Variants of a minibinder against a dinitrogenase iron-molybdenum cofactor biosynthesis domain

The starting design is a 66-residue minibinder that lays its second and third helices against a dinitrogenase iron-molybdenum cofactor biosynthesis domain-containing protein from Syntrophomonadaceae. All structures and binding outcomes here are computed predictions, not measurements.

Starting design: QSREEWARRAVERIKRAASEIKSPRLRELTLRYAMNFGERASSEATYQRKLAQLEDVVADAIRRQQ

Target: MLIAIPKEGDMVCAHFGHCEEFTLYDTNAKTLKSVANPGHQPGFLPGFLKELGVELVIAGGMGGRAQDLFATQGIQLIVGISGSIDDVIVRFKKDELVSSGEVCSEHAHAGDCHS

On binder helix 2, Leu26 and Leu29 face a target helix bearing Phe44, Phe48 and Glu51, while Tyr33 and Phe37 reach the target's Ala36 and Pro38. Binder helix 3 follows the target strand from Lys33 to Ala36 and ends near the target's Leu52 and Asp26. Each candidate is made from the running best, initially this design, and compared with it.

1. What is the expected effect of D60Y/R64M on binding? Prediction: Greatly diminished binding. The edits remove two salt bridges from helix 3, Asp60 to target Lys33 and Arg64 to target Asp26, and the candidate has no reliable placement. Losing these charge pairs is a plausible cause, though the two effects cannot be separated.

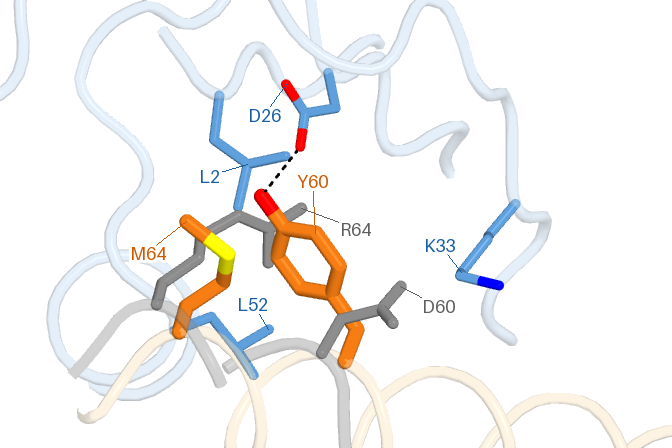
D60Y/R64M near target Leu2, Asp26, Lys33 and Leu52, with old side chains gray, new ones orange and target residues blue. Only one of the repeated predictions is pictured each time, with dashes for its possible hydrogen bonds; a bond that most other predictions lack is treated as absent in the text.

2. How would you characterise the binding outcome of R64I? Prediction: Severely impaired binding. Binder Arg64 lies against target Leu2 and pairs with Asp26; with isoleucine, no dependable complex forms in the model. A short, branched hydrocarbon probably lacks the reach and polar tip that this position needs.

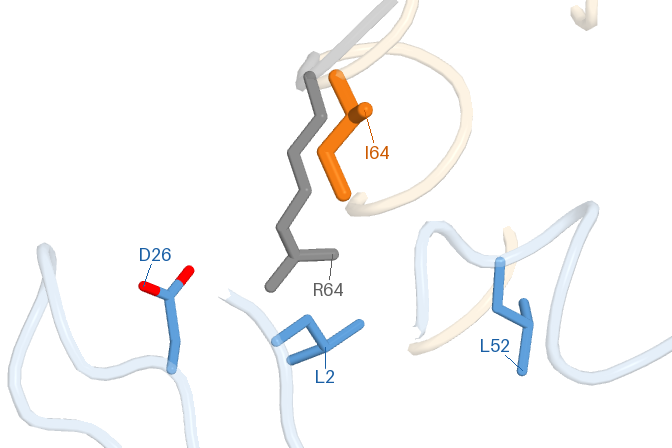
R64I, overlaid on the earlier design's pose, near target Leu2, Asp26 and Leu52.

3. Does A61L improve complementarity with the target? Prediction: No, binding worsens sharply. Ala61 on helix 3 rests against target Leu52, whereas the leucine variant finds no clear seat. Leucine's forked shape may fit poorly here, even beside a hydrophobic partner.

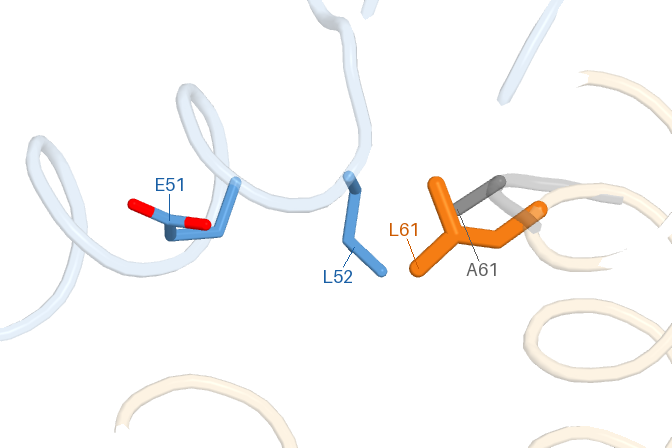
A61L beside target Glu51 and Leu52.

4. How does the F37L variant bind compared with the running best? Prediction: Much more tightly. Phe37 on helix 2 touches target Ala36 and Pro38; leucine keeps only Ala36. Binder Asn36 gains a hydrogen bond to target Gln41, and binder Gln53 bonds to Glu21 and meets Val35. The binder's Ser23 and Arg40 lose hydrogen bonds, and its Val57 leaves target Leu52. The smaller side chain may let the helices settle more favorably. F37L is carried forward.

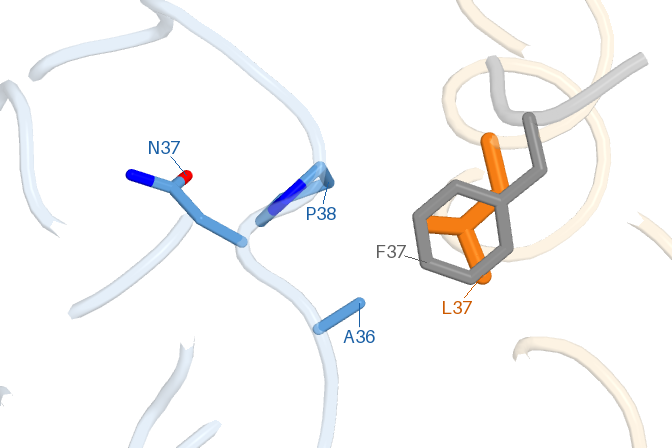
F37L beside target Ala36, Asn37 and Pro38.

5. Does L29F/R64E bring about stronger binding? Prediction: No, binding weakens greatly. Binder Phe29 keeps leucine's contacts with target Phe44, Phe48 and Glu51 and adds Gly47. Binder Glu64, however, loses arginine's contacts, including a hydrogen bond to the target's Leu52 backbone, and puts a negative charge near Asp26. Repulsion in place of a salt bridge probably contributes.

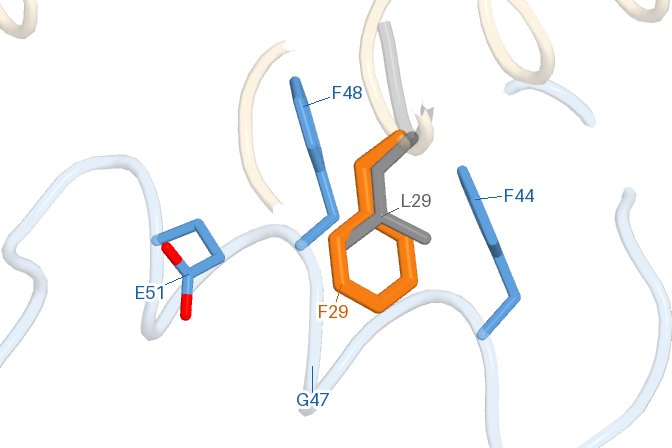
L29F among target Phe44, Gly47, Phe48 and Glu51.

6. True or false: R32E would cost the binder some binding? Prediction: False; binding is about the same. Arginine and glutamate at this helix 2 position both lean on target Phe44, suggesting that the sign of the charge matters little. The edit is not kept.

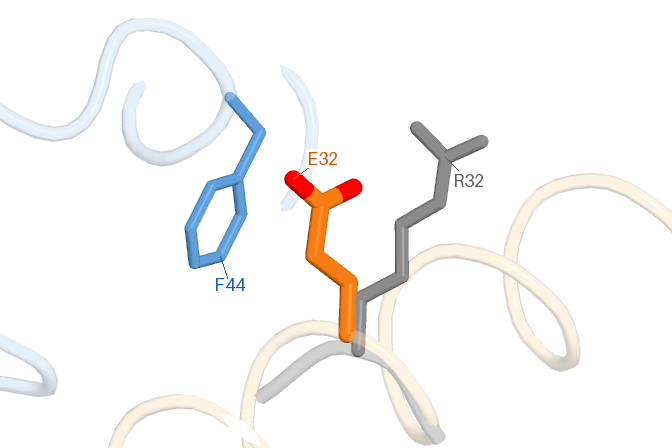
R32E beside target Phe44.

7. In short, what effect is Q53S expected to have? Prediction: Essentially none. Gln53 on helix 3 hydrogen-bonds to target Glu21 and the Ala36 backbone and lies along Ser34 and Val35. Serine only grazes Ser34, so those contacts appear dispensable. The running best keeps glutamine.

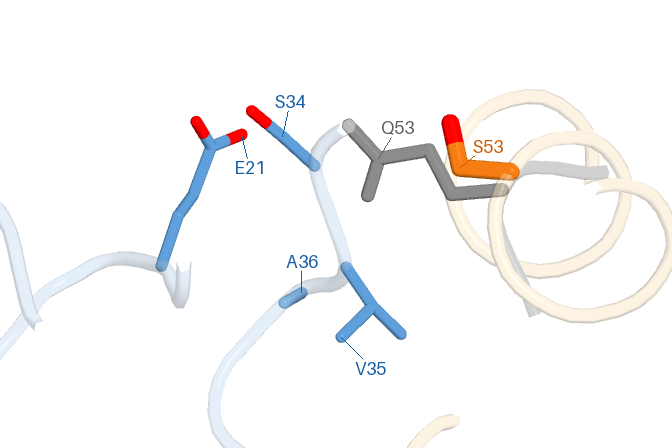
Q53S near target Glu21, Ser34, Val35 and Ala36.

8. What is the binding outcome of N36V/R49M? Prediction: Impaired binding. Val36 on helix 2 still meets target Pro38 but cannot make asparagine's hydrogen bond to Gln41. Met49 on helix 3 gives up arginine's marginal contact with target Glu21. Either loss of polarity could be responsible.

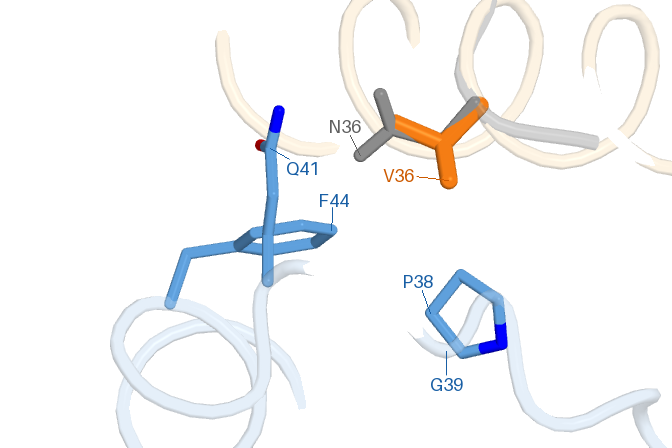
N36V near target Pro38, Gly39, Gln41 and Phe44.

9. Does L54E make the interface more complementary? Prediction: No, binding becomes far worse. Leu54 on helix 3 nestles against target Val35 and Phe48, and with glutamate the binder's placement is uncertain. Stripping water from a carboxylate to set it on this nonpolar patch is probably too costly.

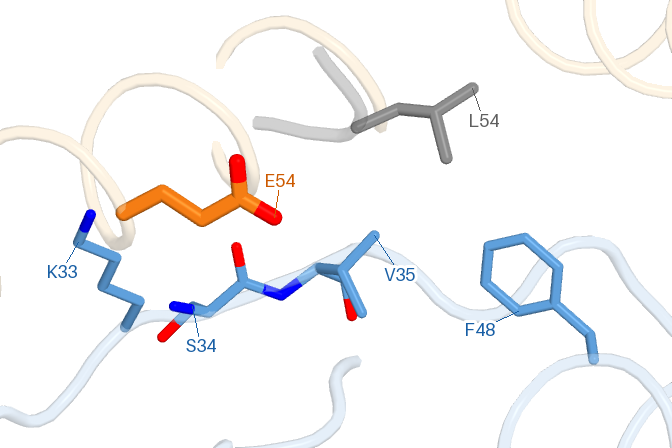
L54E, overlaid on the earlier design's pose, near target Val35 and Phe48.

10. How does L29F/N36T compare with the running best? Prediction: It binds more weakly. Binder Phe29 again adds target Gly47, while binder Thr36 keeps Pro38 but loses the bond to Gln41. The binder's Leu37 and Gln53 also shed contacts. Both candidates that replace Asn36 fare worse, hinting that it is useful, but neither isolates it.

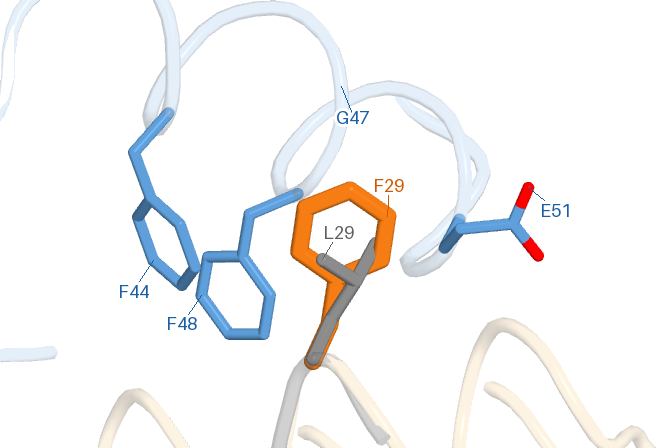
L29F against target Phe44, Gly47, Phe48 and Glu51.

11. Does Q53L/V57F strengthen binding? Prediction: No, it weakens drastically. Leucine removes the hydrogen bonds of binder Gln53, and phenylalanine puts a ring where binder Val57 fits against target Leu24 and Val35. No convincing bound arrangement emerges, perhaps because helix 3 now crowds the target's strands.

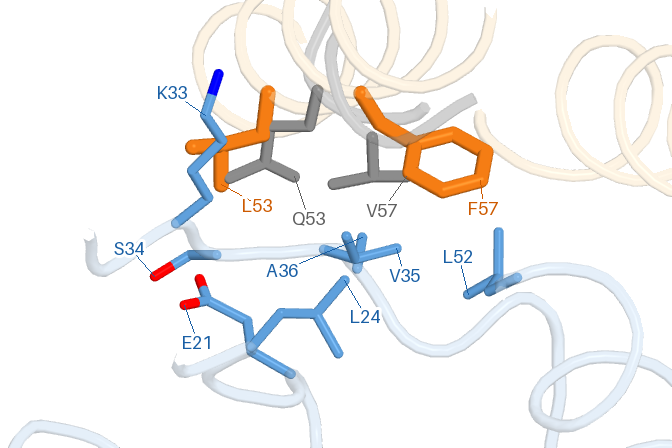
Q53L/V57F near target Glu21, Leu24, Ser34, Val35 and Leu52.

12. True or false: K50R would sacrifice some binding? Prediction: False; binding is roughly retained. Arginine preserves lysine's positive charge on helix 3 and its contact with target Ala36. Binder Gln53 loses both hydrogen bonds, again suggesting that they are optional. The edit is not kept.

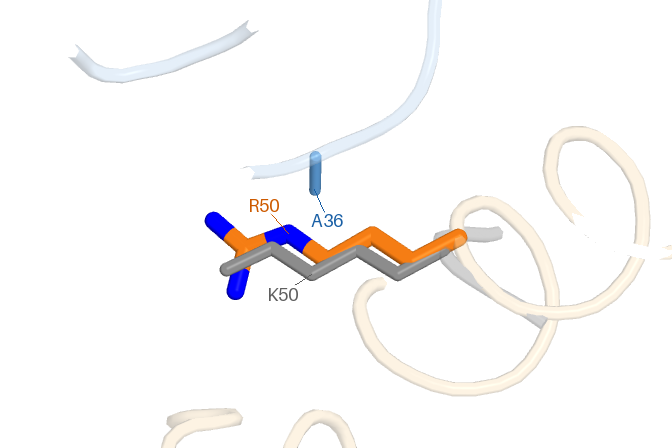
K50R beside target Ala36.

13. What is Q53Y expected to do to binding? Prediction: Diminish it greatly. Tyrosine loses glutamine's hydrogen bonds and only brushes target Ser34 and Val35. Binder Tyr33 also loses its packing against Val35 and Ala36, and binder Leu37 leaves Ala36. Since serine is tolerated, the likelier problem is a bulky ring disturbing its neighbors.

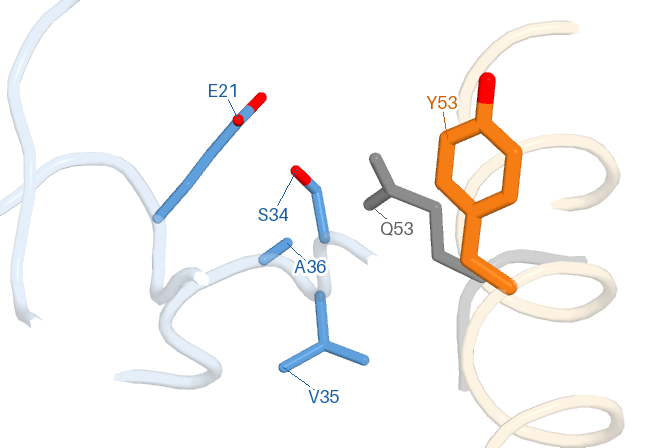
Q53Y near target Glu21, Ser34, Val35 and Ala36.

14. How would you characterise binding after L26S? Prediction: Severely impaired. Like leucine, Ser26 on helix 2 touches target Glu51, and it even adds a hydrogen bond, while binder Arg25 loses its packing there. These contacts hardly explain so large a drop; leucine's nonpolar bulk may help seat this end of the helix.

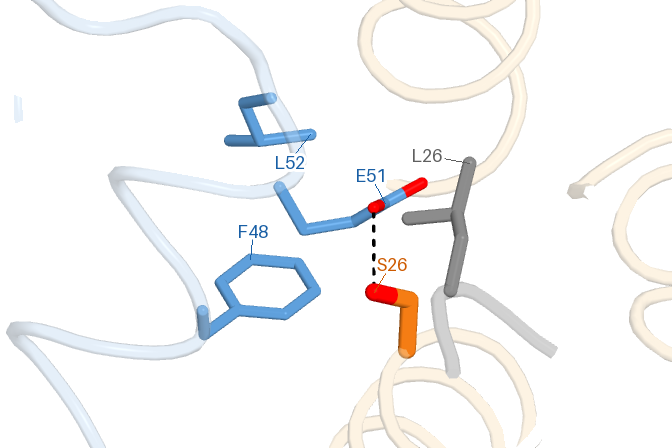
L26S near target Phe48, Glu51 and Leu52.

15. Does L26D/K50R improve the fit to the target? Prediction: No, binding worsens sharply. The candidate cannot be placed with confidence. K50R alone is neutral beside target Ala36, so suspicion falls on binder Asp26, which replaces leucine's packing against target Glu51 with a potentially repulsive charge.

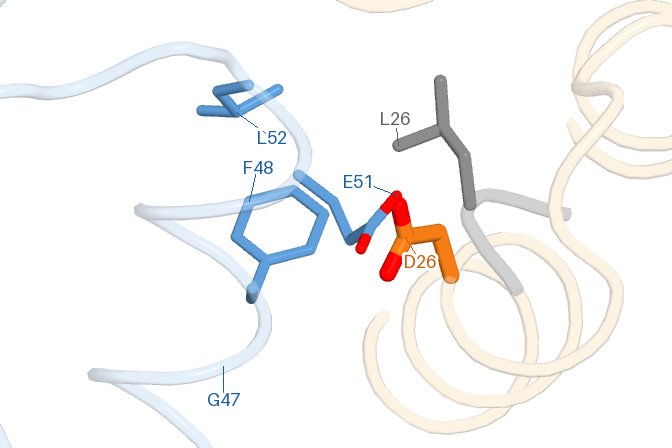
L26D, overlaid on the earlier design's pose, near target Phe48, Glu51 and Leu52.

16. How does the W6R/T30I variant bind relative to the running best? Prediction: More weakly. Position 6 on helix 1 has no lasting target contact either way, and position 30 on helix 2 only skims target Phe48. Yet the binder loses hydrogen bonds to target Gln41 and Glu21, and its Leu37 leaves Ala36. The effect may be indirect, through the binder's own fold.

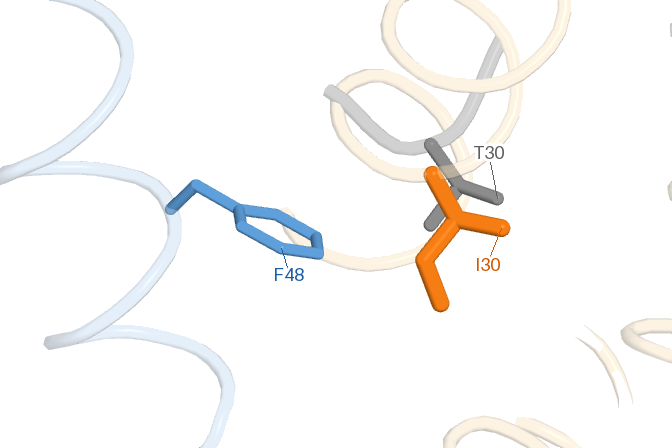
T30I beside target Phe48.

17. Does A61L bring stronger binding now that F37L is present? Prediction: No, binding again weakens greatly. Like alanine, leucine meets target Leu52, but binder Leu54 comes away from Val35 and Phe48, and binder Tyr33 loses its packing on Ala36. Accommodating leucine seems to disturb contacts farther along the interface.

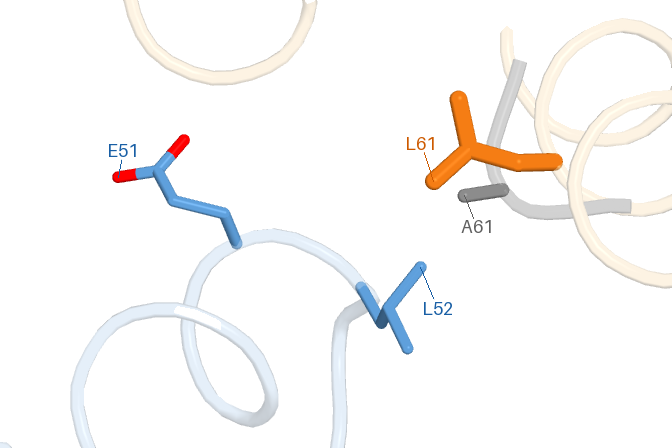
A61L next to target Glu51 and Leu52.

18. True or false: R40L/R64H would cost some binding? Prediction: True, binding is reduced. Binder position 40 trades target Gly39 for Pro38. Binder His64 scarcely reaches target Asp26 and loses arginine's salt bridge, Leu2 contact and bond to the Leu52 backbone. This fits a preference for Arg64, though R40L may also matter.

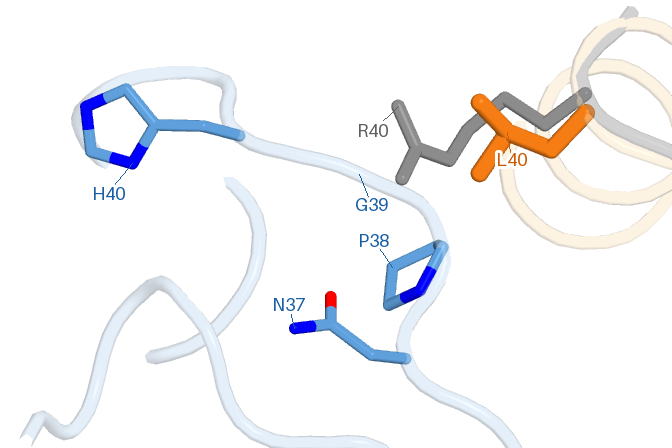
R40L near target Asn37, Pro38, Gly39 and His40.

19. What is the expected effect of K50A/A61F on binding? Prediction: Greatly enhanced binding. Binder Ala50 largely withdraws from target Ala36, while binder Phe61 presents a ring to Leu52. Binder Leu26 gains target Phe48, and binder Val57 trades Val35 for Leu52, although the binder's Tyr33 and Leu54 lose some packing. A flat ring may fit where forked leucine does not, but neither edit is tested alone. Both are carried forward.

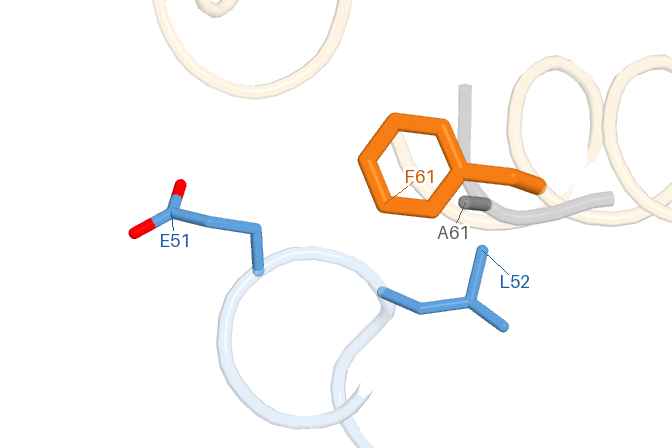
A61F beside target Glu51 and Leu52.

The overall best is F37L/K50A/A61F, with a confidently modelled interface and far better predicted binding than the start.

Final design: QSREEWARRAVERIKRAASEIKSPRLRELTLRYAMNLGERASSEATYQRALAQLEDVVADFIRRQQ

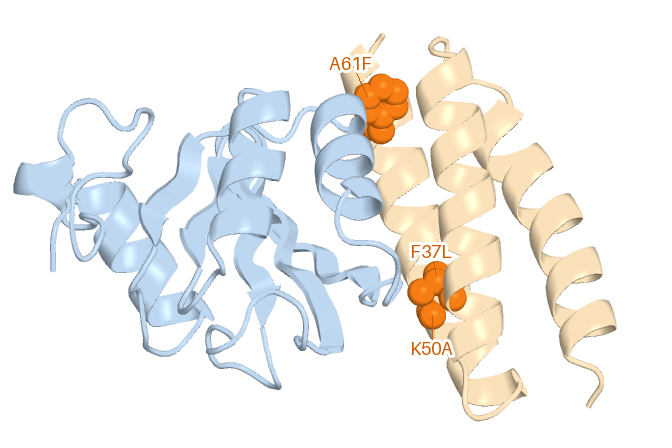
The final complex, with the target pale blue, the binder pale orange and the F37L/K50A/A61F side chains as orange spheres.

The predictions favor a binder that covers the target's Val35, Phe44, Phe48 and Leu52 with well-fitted, largely nonpolar side chains. Binder Leu26, Leu29, Tyr33, Leu54 and Val57 supply that surface, with single edits supporting leucine at 26 and 54. Leucine is favored over phenylalanine at binder position 37, and phenylalanine at 61 is favored together with alanine at 50. Arginine is preferred at 64, although in the final complex it keeps only its bond to the target's Leu52 backbone. The case for binder Asn36 is less certain, and R32E, K50R and Q53S are tolerated.

The predictions argue against small polar or acidic residues at binder position 26, an acid at 54, a bulky ring at 53 and leucine at 61. Against this target, side-chain shape often appears to matter more than an extra hydrogen bond.